Biochemist: A tyrosine on a glycine-rich helix marks this site on our target, a fungal-type protein kinase domain-containing protein from leotiomyceta.

The target sequence is: MPVRQGSLFEWITKLNDTLFIQPNDEIAIKAIDEQVDHSLVTKINHNVYTYDQFKGGLLYVRGSTTAVQDEFSEILTWEDPEKGDGVVAVLSKWRTKHKETREEAKKTNVILWEVKLIDGKRKLTGQTEVEAI

The starting minibinder, 63 residues long, is: QNMSPSEQMMYLIYANEMRGYLREYESLAGDGSERARRRRRRILRRMEALEDSFFRILRRAQQ

Computed backbone of the complex, before any changes:
Amino acid sequence: MPVRQGSLFEWITKLNDTLFIQPNDEIAIKAIDEQVDHSLVTKINHNVYTYDQFKGGLLYVRGSTTAVQDEFSEILTWEDPEKGDGVVAVLSKWRTKHKETREEAKKTNVILWEVKLIDGKRKLTGQTEVEAI
Amino acid sequence: QNMSPSEQMMYLIYANEMRGYLREYESLAGDGSERARRRRRRILRRMEALEDSFFRILRRAQQ
Repeated sequence: MPVRQGSLFEWITKLNDTLFIQPNDEIAIKAIDEQVDHSLVTKINHNVYTYDQFKGGLLYVRGSTTAVQDEFSEILTWEDPEKGDGVVAVLSKWRTKHKETREEAKKTNVILWEVKLIDGKRKLTGQTEVEAI
Repeated sequence: QNMSPSEQMMYLIYANEMRGYLREYESLAGDGSERARRRRRRILRRMEALEDSFFRILRRAQQ
């Protein structure tokens, strides 16, 4: 038996930290390459982004700011018992501080994280957000 | 020199941030107070810092 994965929410919490919060860019790049499916579509408010746009935005935000996660709360989880796919709704509150201008931004997001089991591994396949600053 | 979709996204975010600073800078035009002058100078420094940051990040992505 393969090593048991944690709950879907735990997996998403770690992915969020790896991609957006922790400071090591190489770890984040590896995660986006390996844990985010290349068919990813993200939707933030009224804007729709492809995998490559998501990656570019992530790299820019990581390069220009530092980040702190103030809250990452599970609102609701659904998991397909047969397929292992799932969706988790999360309330996220976080802050960024620009490395050069020193401006700080506080952000609140409600995020739907869509996850599929692909070749026995969880991959992020969709992300839909409402973001308020 | 065509930018990839990733680089185009970087530019879009940068351009939106820069537009915000430019709007604030122009909103202070005509206000001769010392406070307005100090704020305009700070905005210019931030715009320069933002541009430097953008090109550093873009260059790293192209390596």

Structural biologist: Structures and outcomes alike are computed, not measured, with each effect drawn from a comparison of predicted interfaces. Each variant is built on the reference, the best design so far, and judged against it.

Biochemist: What does M9V+M10L+R46K do to the binder?

Structural biologist: Predicted affinity decreases sharply. On the reference's first helix, Met9 rests against target Tyr49 and Gln53, and Met10 covers target Gly56, Leu59 and Tyr60. On its second, Arg46 forms a salt bridge with target Glu103. The variant cannot be placed reliably, and no single mutation can be blamed.

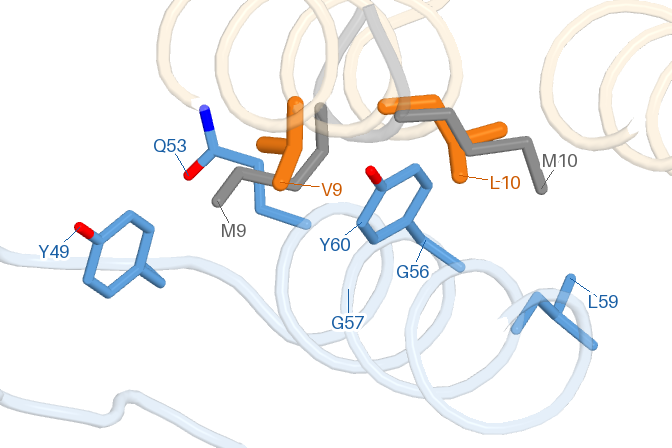
M9V+M10L, with old side chains gray and new ones orange, near target Tyr49, Gln53 and Tyr60 in blue. Dashes in these pictures mark polar contacts in a single prediction; the text counts only contacts that most of the models share.

Biochemist: And P5H+M10R+R46I?

Structural biologist: It is expected to be a much weaker binder, with no dependable bound arrangement. Binder Pro5 only grazes target Asp52 and Gln53, so likelier causes are the charge replacing Met10's nonpolar packing and the removal of Arg46's charge.

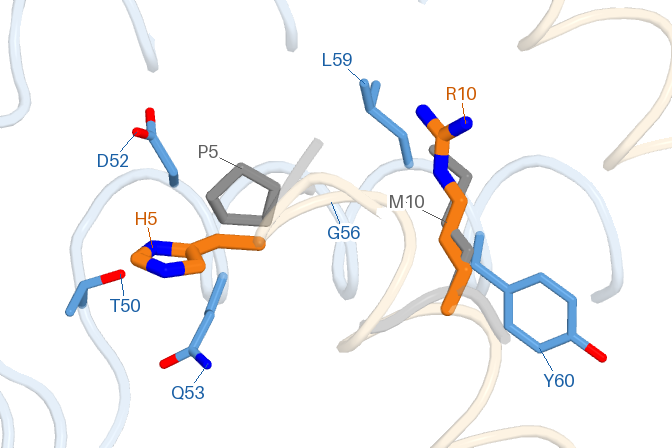
P5H+M10R near target Asp52, Gln53, Leu59 and Tyr60.

Biochemist: What about F54I, on the second helix?

Structural biologist: This is predicted to destabilize the complex greatly. Binder Phe54 lies against target Tyr60, and with isoleucine the docking becomes uncertain. A branched side chain may lack the ring's reach and flat surface.

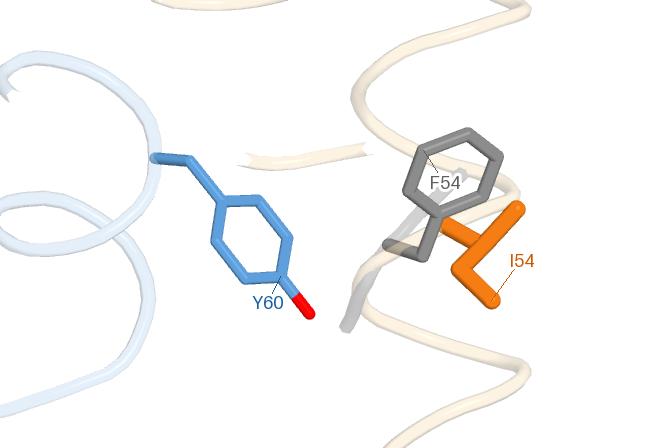
F54I, overlaid on the reference pose, beside target Tyr60.

Biochemist: How does S6W, early in the first helix, fare?

Structural biologist: Predicted affinity decreases. Binder Ser6 hydrogen-bonds to the backbone of target Gly56, whereas tryptophan leans on target Asp52. Binder Glu17 gains packing against target Tyr60, but the bulky new ring may fit poorly so near the target backbone.

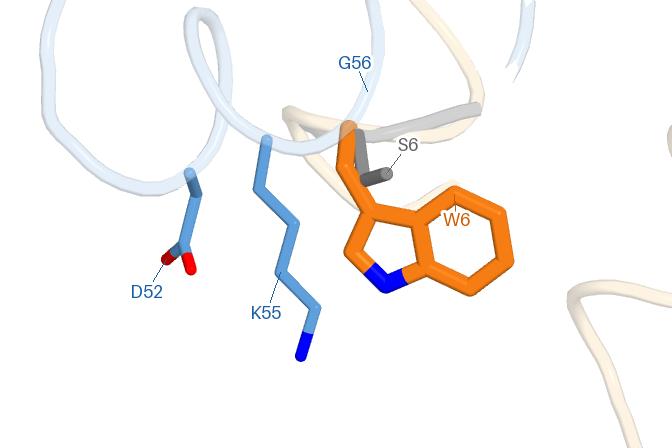
S6W near target Asp52, Lys55 and Gly56.

Biochemist: What happens with R46H?

Structural biologist: It is predicted to stabilize the complex and becomes the reference. Histidine keeps arginine's packing against target Thr101 and Glu103, and hydrogen-bonds to Glu103, whose salt bridge passes to binder Arg39. The shorter side chain may make room for that extra partner.

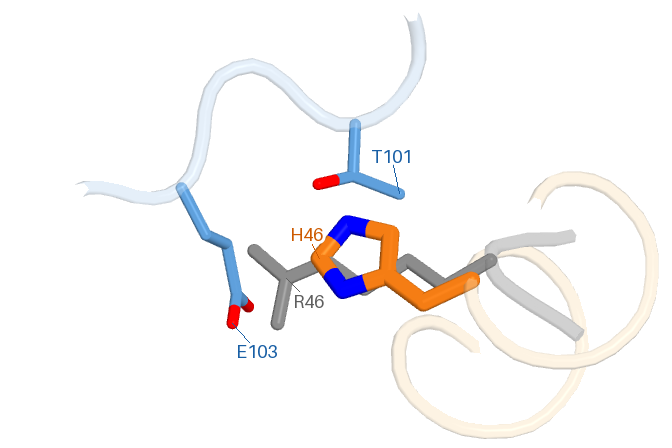
R46H beside target Thr101 and Glu103.

Biochemist: And M10G alone?

Structural biologist: Predicted affinity falls steeply. Methionine's packing across target Gly56, Leu59 and Tyr60 gives way to faint contact with Gly57 and Tyr60. Glycines leave the target helix exposed, and a long side chain probably fills that hollow. New contacts from binder Gln8, Met9 and Leu12 do not compensate.

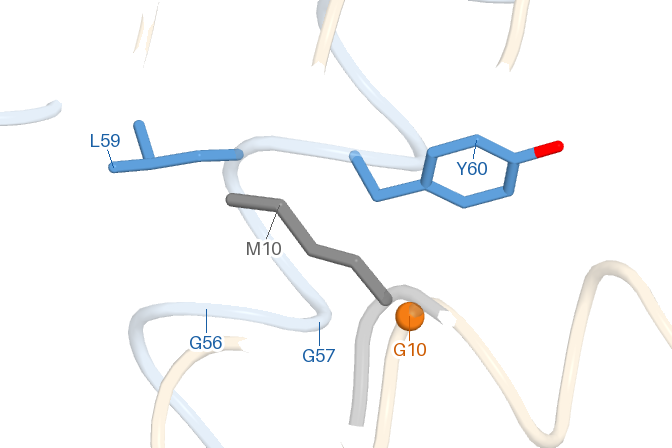
M10G against target Gly56, Gly57, Leu59 and Tyr60.

Biochemist: What comes of S6A+A49L?

Structural biologist: The variant is expected to be a stronger binder, and both mutations carry forward. Binder Ala6 gives up serine's hydrogen bond and just brushes target Asp52 and Gly56. On the second helix, Leu49 settles against target Glu100 and Thr101, which alanine hardly reaches. The added burial may help, though neither mutation is tested alone.

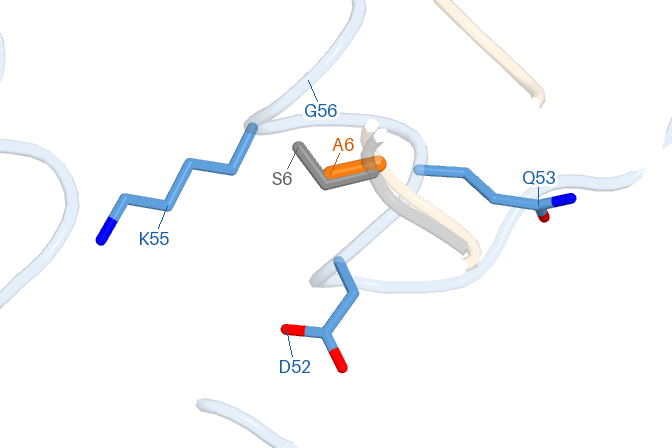
S6A near target Asp52, Gln53, Lys55 and Gly56.

Biochemist: How about E17S+L49V+R56Q?

Structural biologist: A large decrease in affinity is predicted, with no trustworthy placement. In the reference, binder Glu17 hydrogen-bonds to target Tyr60, while Leu49 and Arg56 meet target Glu100 through packing and a salt bridge. Shortening the first two and neutralizing the third plausibly undermines both patches.

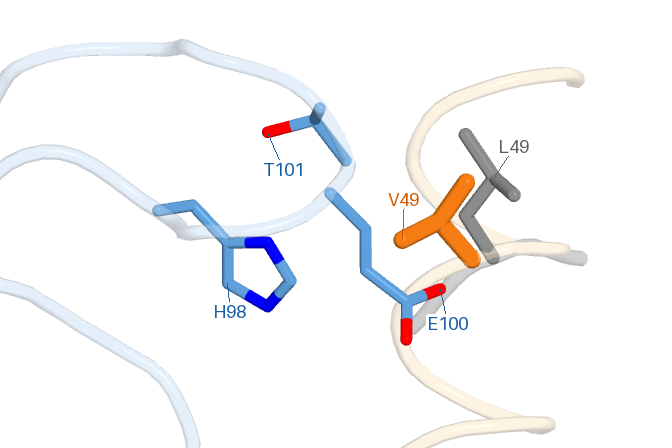
L49V, overlaid on the reference pose, near target His98, Glu100 and Thr101.

Biochemist: What does F54V do?

Structural biologist: It is expected to be a weaker binder. Phenylalanine's contact with target Tyr60 disappears, valine finds no lasting partner, and the binder docks differently. As with isoleucine, this suggests that hydrophobicity alone cannot replace the ring.

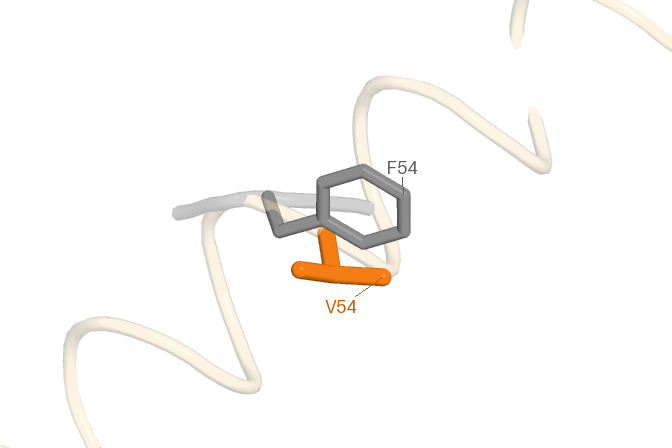
F54V, with the reference binder overlaid on the new pose and no target residue close enough to draw.

Biochemist: And I13L+G20R+L50V?

Structural biologist: Predicted affinity increases, making this the reference. Binder Leu13 retains isoleucine's contacts with target Gly57 and Tyr60, and Val50 retains leucine's with target His98. Binder position 20 has no stable partner before or after. Nearby on the first helix, Tyr14 and Glu17 now press against target Tyr60, suggesting a snugger fit that cannot be credited to any one mutation.

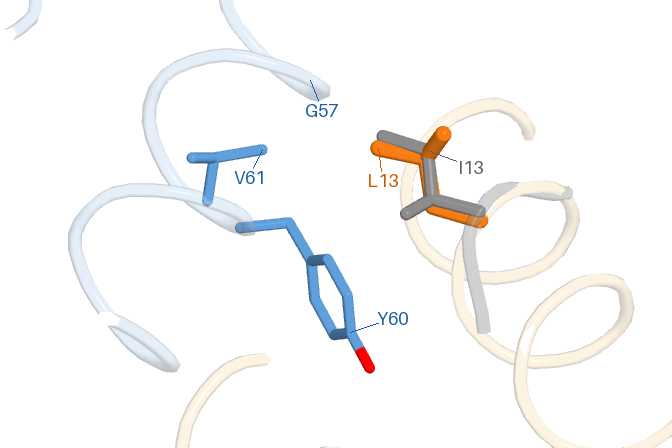
I13L beside target Gly57, Tyr60 and Val61.

Biochemist: What is the effect of M10N?

Structural biologist: It is predicted to destabilize the complex severely, leaving the binder's position unresolved. Short, polar asparagine is probably a poor substitute for methionine over target Gly56, Leu59 and Tyr60, since burying an amide without hydrogen-bond partners is costly.

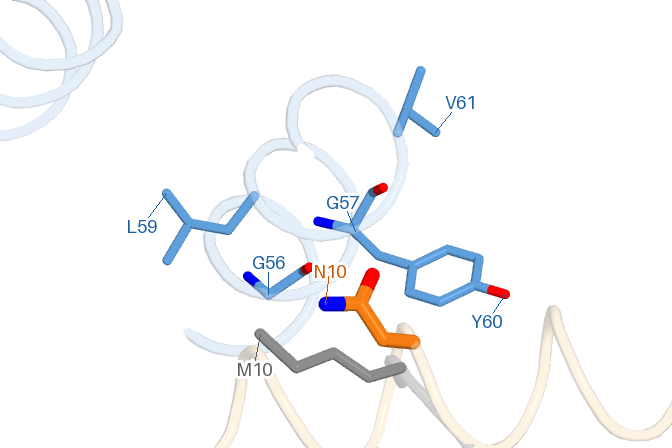
M10N, overlaid on the reference pose, near target Gly56, Leu59 and Tyr60.

Biochemist: And R39K, on the second helix?

Structural biologist: Predicted affinity is essentially unchanged, so the reference keeps arginine. Lysine loses the salt bridge to target Glu103, but binder Arg20 takes it up. Apparently the positive charge can come from either helix.

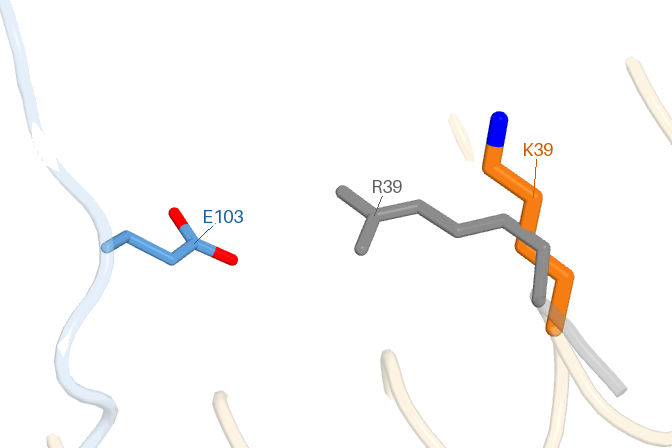
R39K with target Glu103.

Biochemist: How does M10E+F54K+R56H compare?

Structural biologist: It is expected to be a far weaker binder, and no credible complex emerges. Charges replace two nonpolar binder residues that touch target Tyr60, and mostly neutral histidine replaces the arginine paired with target Glu100. Any of these could contribute.

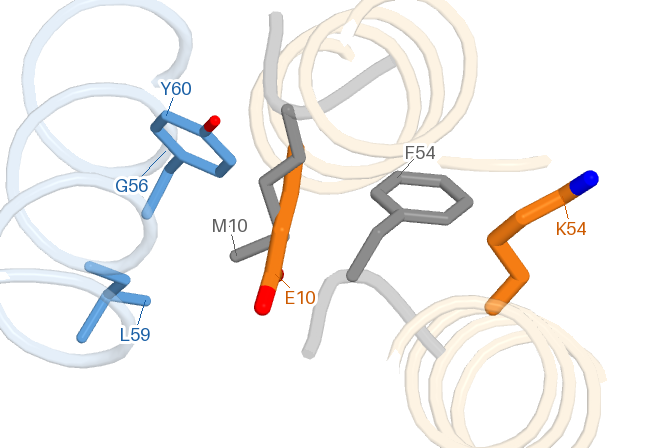
M10E+F54K near target Gly56, Leu59 and Tyr60.

Biochemist: What about L13T+Y21Q+H46L?

Structural biologist: Predicted affinity decreases greatly. Binder Thr13 holds target Tyr60 but loses Gly57. Binder Tyr21 and His46 both touch and hydrogen-bond to target Glu103, whereas Gln21 has no consistent contact and Leu46 keeps only target Thr101. Binder Arg39's salt bridge also goes, so stripping that glutamate of partners is a plausible cause.

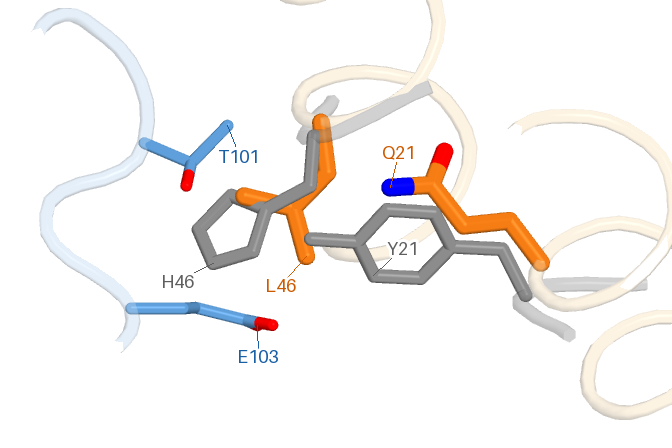
Y21Q+H46L beside target Thr101 and Glu103.

Biochemist: And Y14F?

Structural biologist: It is predicted to leave the complex about as stable, and Tyr14 stays. Phenylalanine only skims target Tyr60 where tyrosine sits against it, so neither that closer contact nor the hydroxyl seems essential.

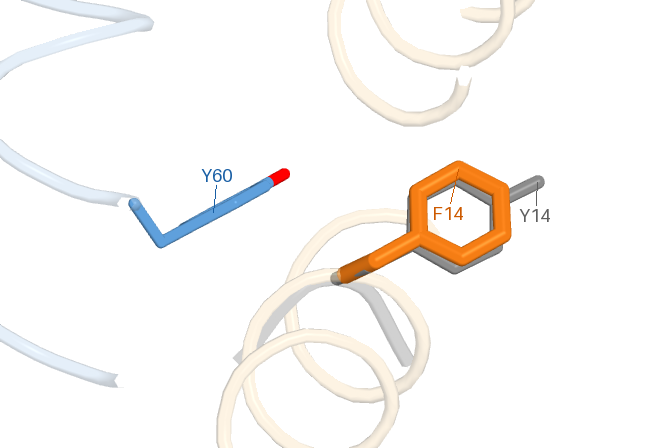
Y14F beside target Tyr60.

Biochemist: What follows from P5T+Y21H+L49G?

Structural biologist: The combination is predicted to destabilize the complex. Binder Thr5 adds target Gln53 to proline's contact with Asp52, but His21 and Gly49 scarcely reach the target. Target Glu103 loses its bonds to binder Tyr21, Arg39 and His46, though Arg20 steps in. Binder Glu17 trades packing against target Tyr60 for a hydrogen bond to His98. The losses apparently outweigh the gains.

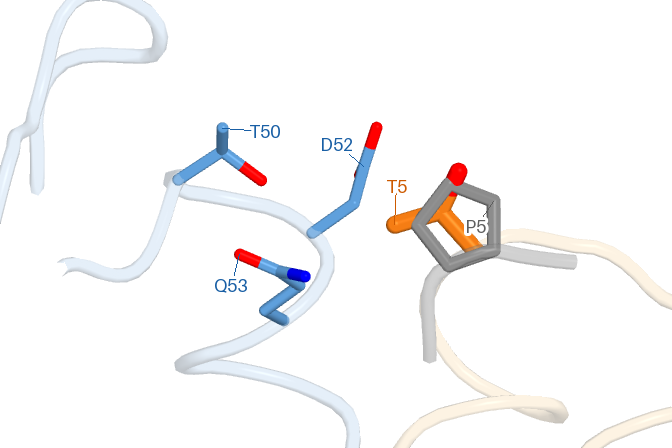
P5T near target Thr50, Asp52 and Gln53.

Biochemist: And M10Q+E17I+L49H?

Structural biologist: Predicted affinity drops sharply, without a reliable bound structure. Binder positions 10 and 49 turn polar where they had supplied nonpolar packing, and isoleucine cannot reproduce Glu17's hydrogen bond to target Tyr60. Their separate effects are unknown.

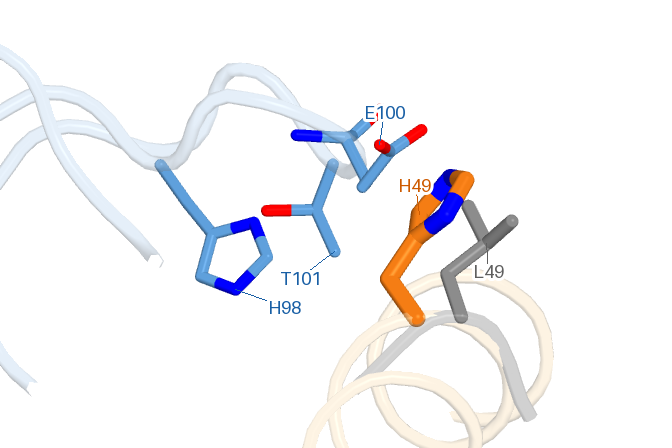
L49H, overlaid on the reference pose, near target His98, Glu100 and Thr101.

Biochemist: Which design comes out best overall?

Structural biologist: The one carrying S6A+I13L+G20R+R46H+A49L+L50V. It is expected to be a much stronger binder than the start, and its interface is predicted with confidence.

Its sequence is: QNMSPAEQMMYLLYANEMRRYLREYESLAGDGSERARRRRRRILRHMELVEDSFFRILRRAQQ

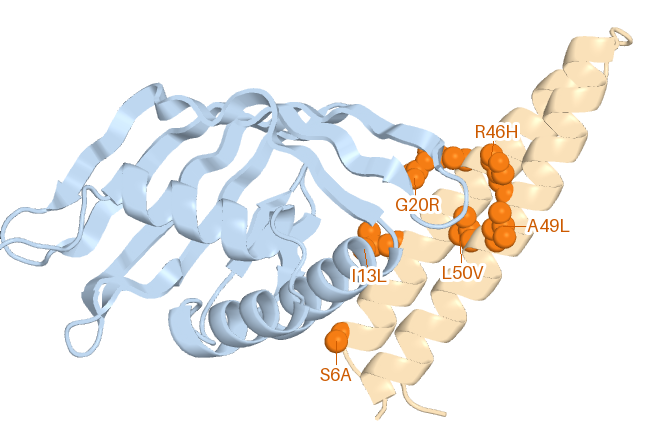
The final complex, with the target pale blue, the binder pale orange and side chains that differ from the start as orange spheres.

Biochemist: So what does this target want from a binder?

Structural biologist: The predictions favor two patches. At the first, target Tyr60 and the neighboring glycines take a long, nonpolar Met10 and an aromatic Phe54 from the binder, both supported by single mutations. Aliphatic Leu13 and hydrogen-bonding Glu17 accompany them, while position 14 accepts tyrosine or phenylalanine.

At the second, target Glu103 favors hydrogen bonds from binder Tyr21 and His46, with an arginine nearby. Target Glu100 takes nonpolar packing from binder Leu49 and a positive charge from Arg56. The evidence for binder positions 13, 17, 21, 49 and 56 comes only from combined mutations.

The predictions argue against tiny or polar residues at binder position 10, branched aliphatic ones at 54, tryptophan at 6, and combinations that deprive target Glu103 of its hydrogen bonds.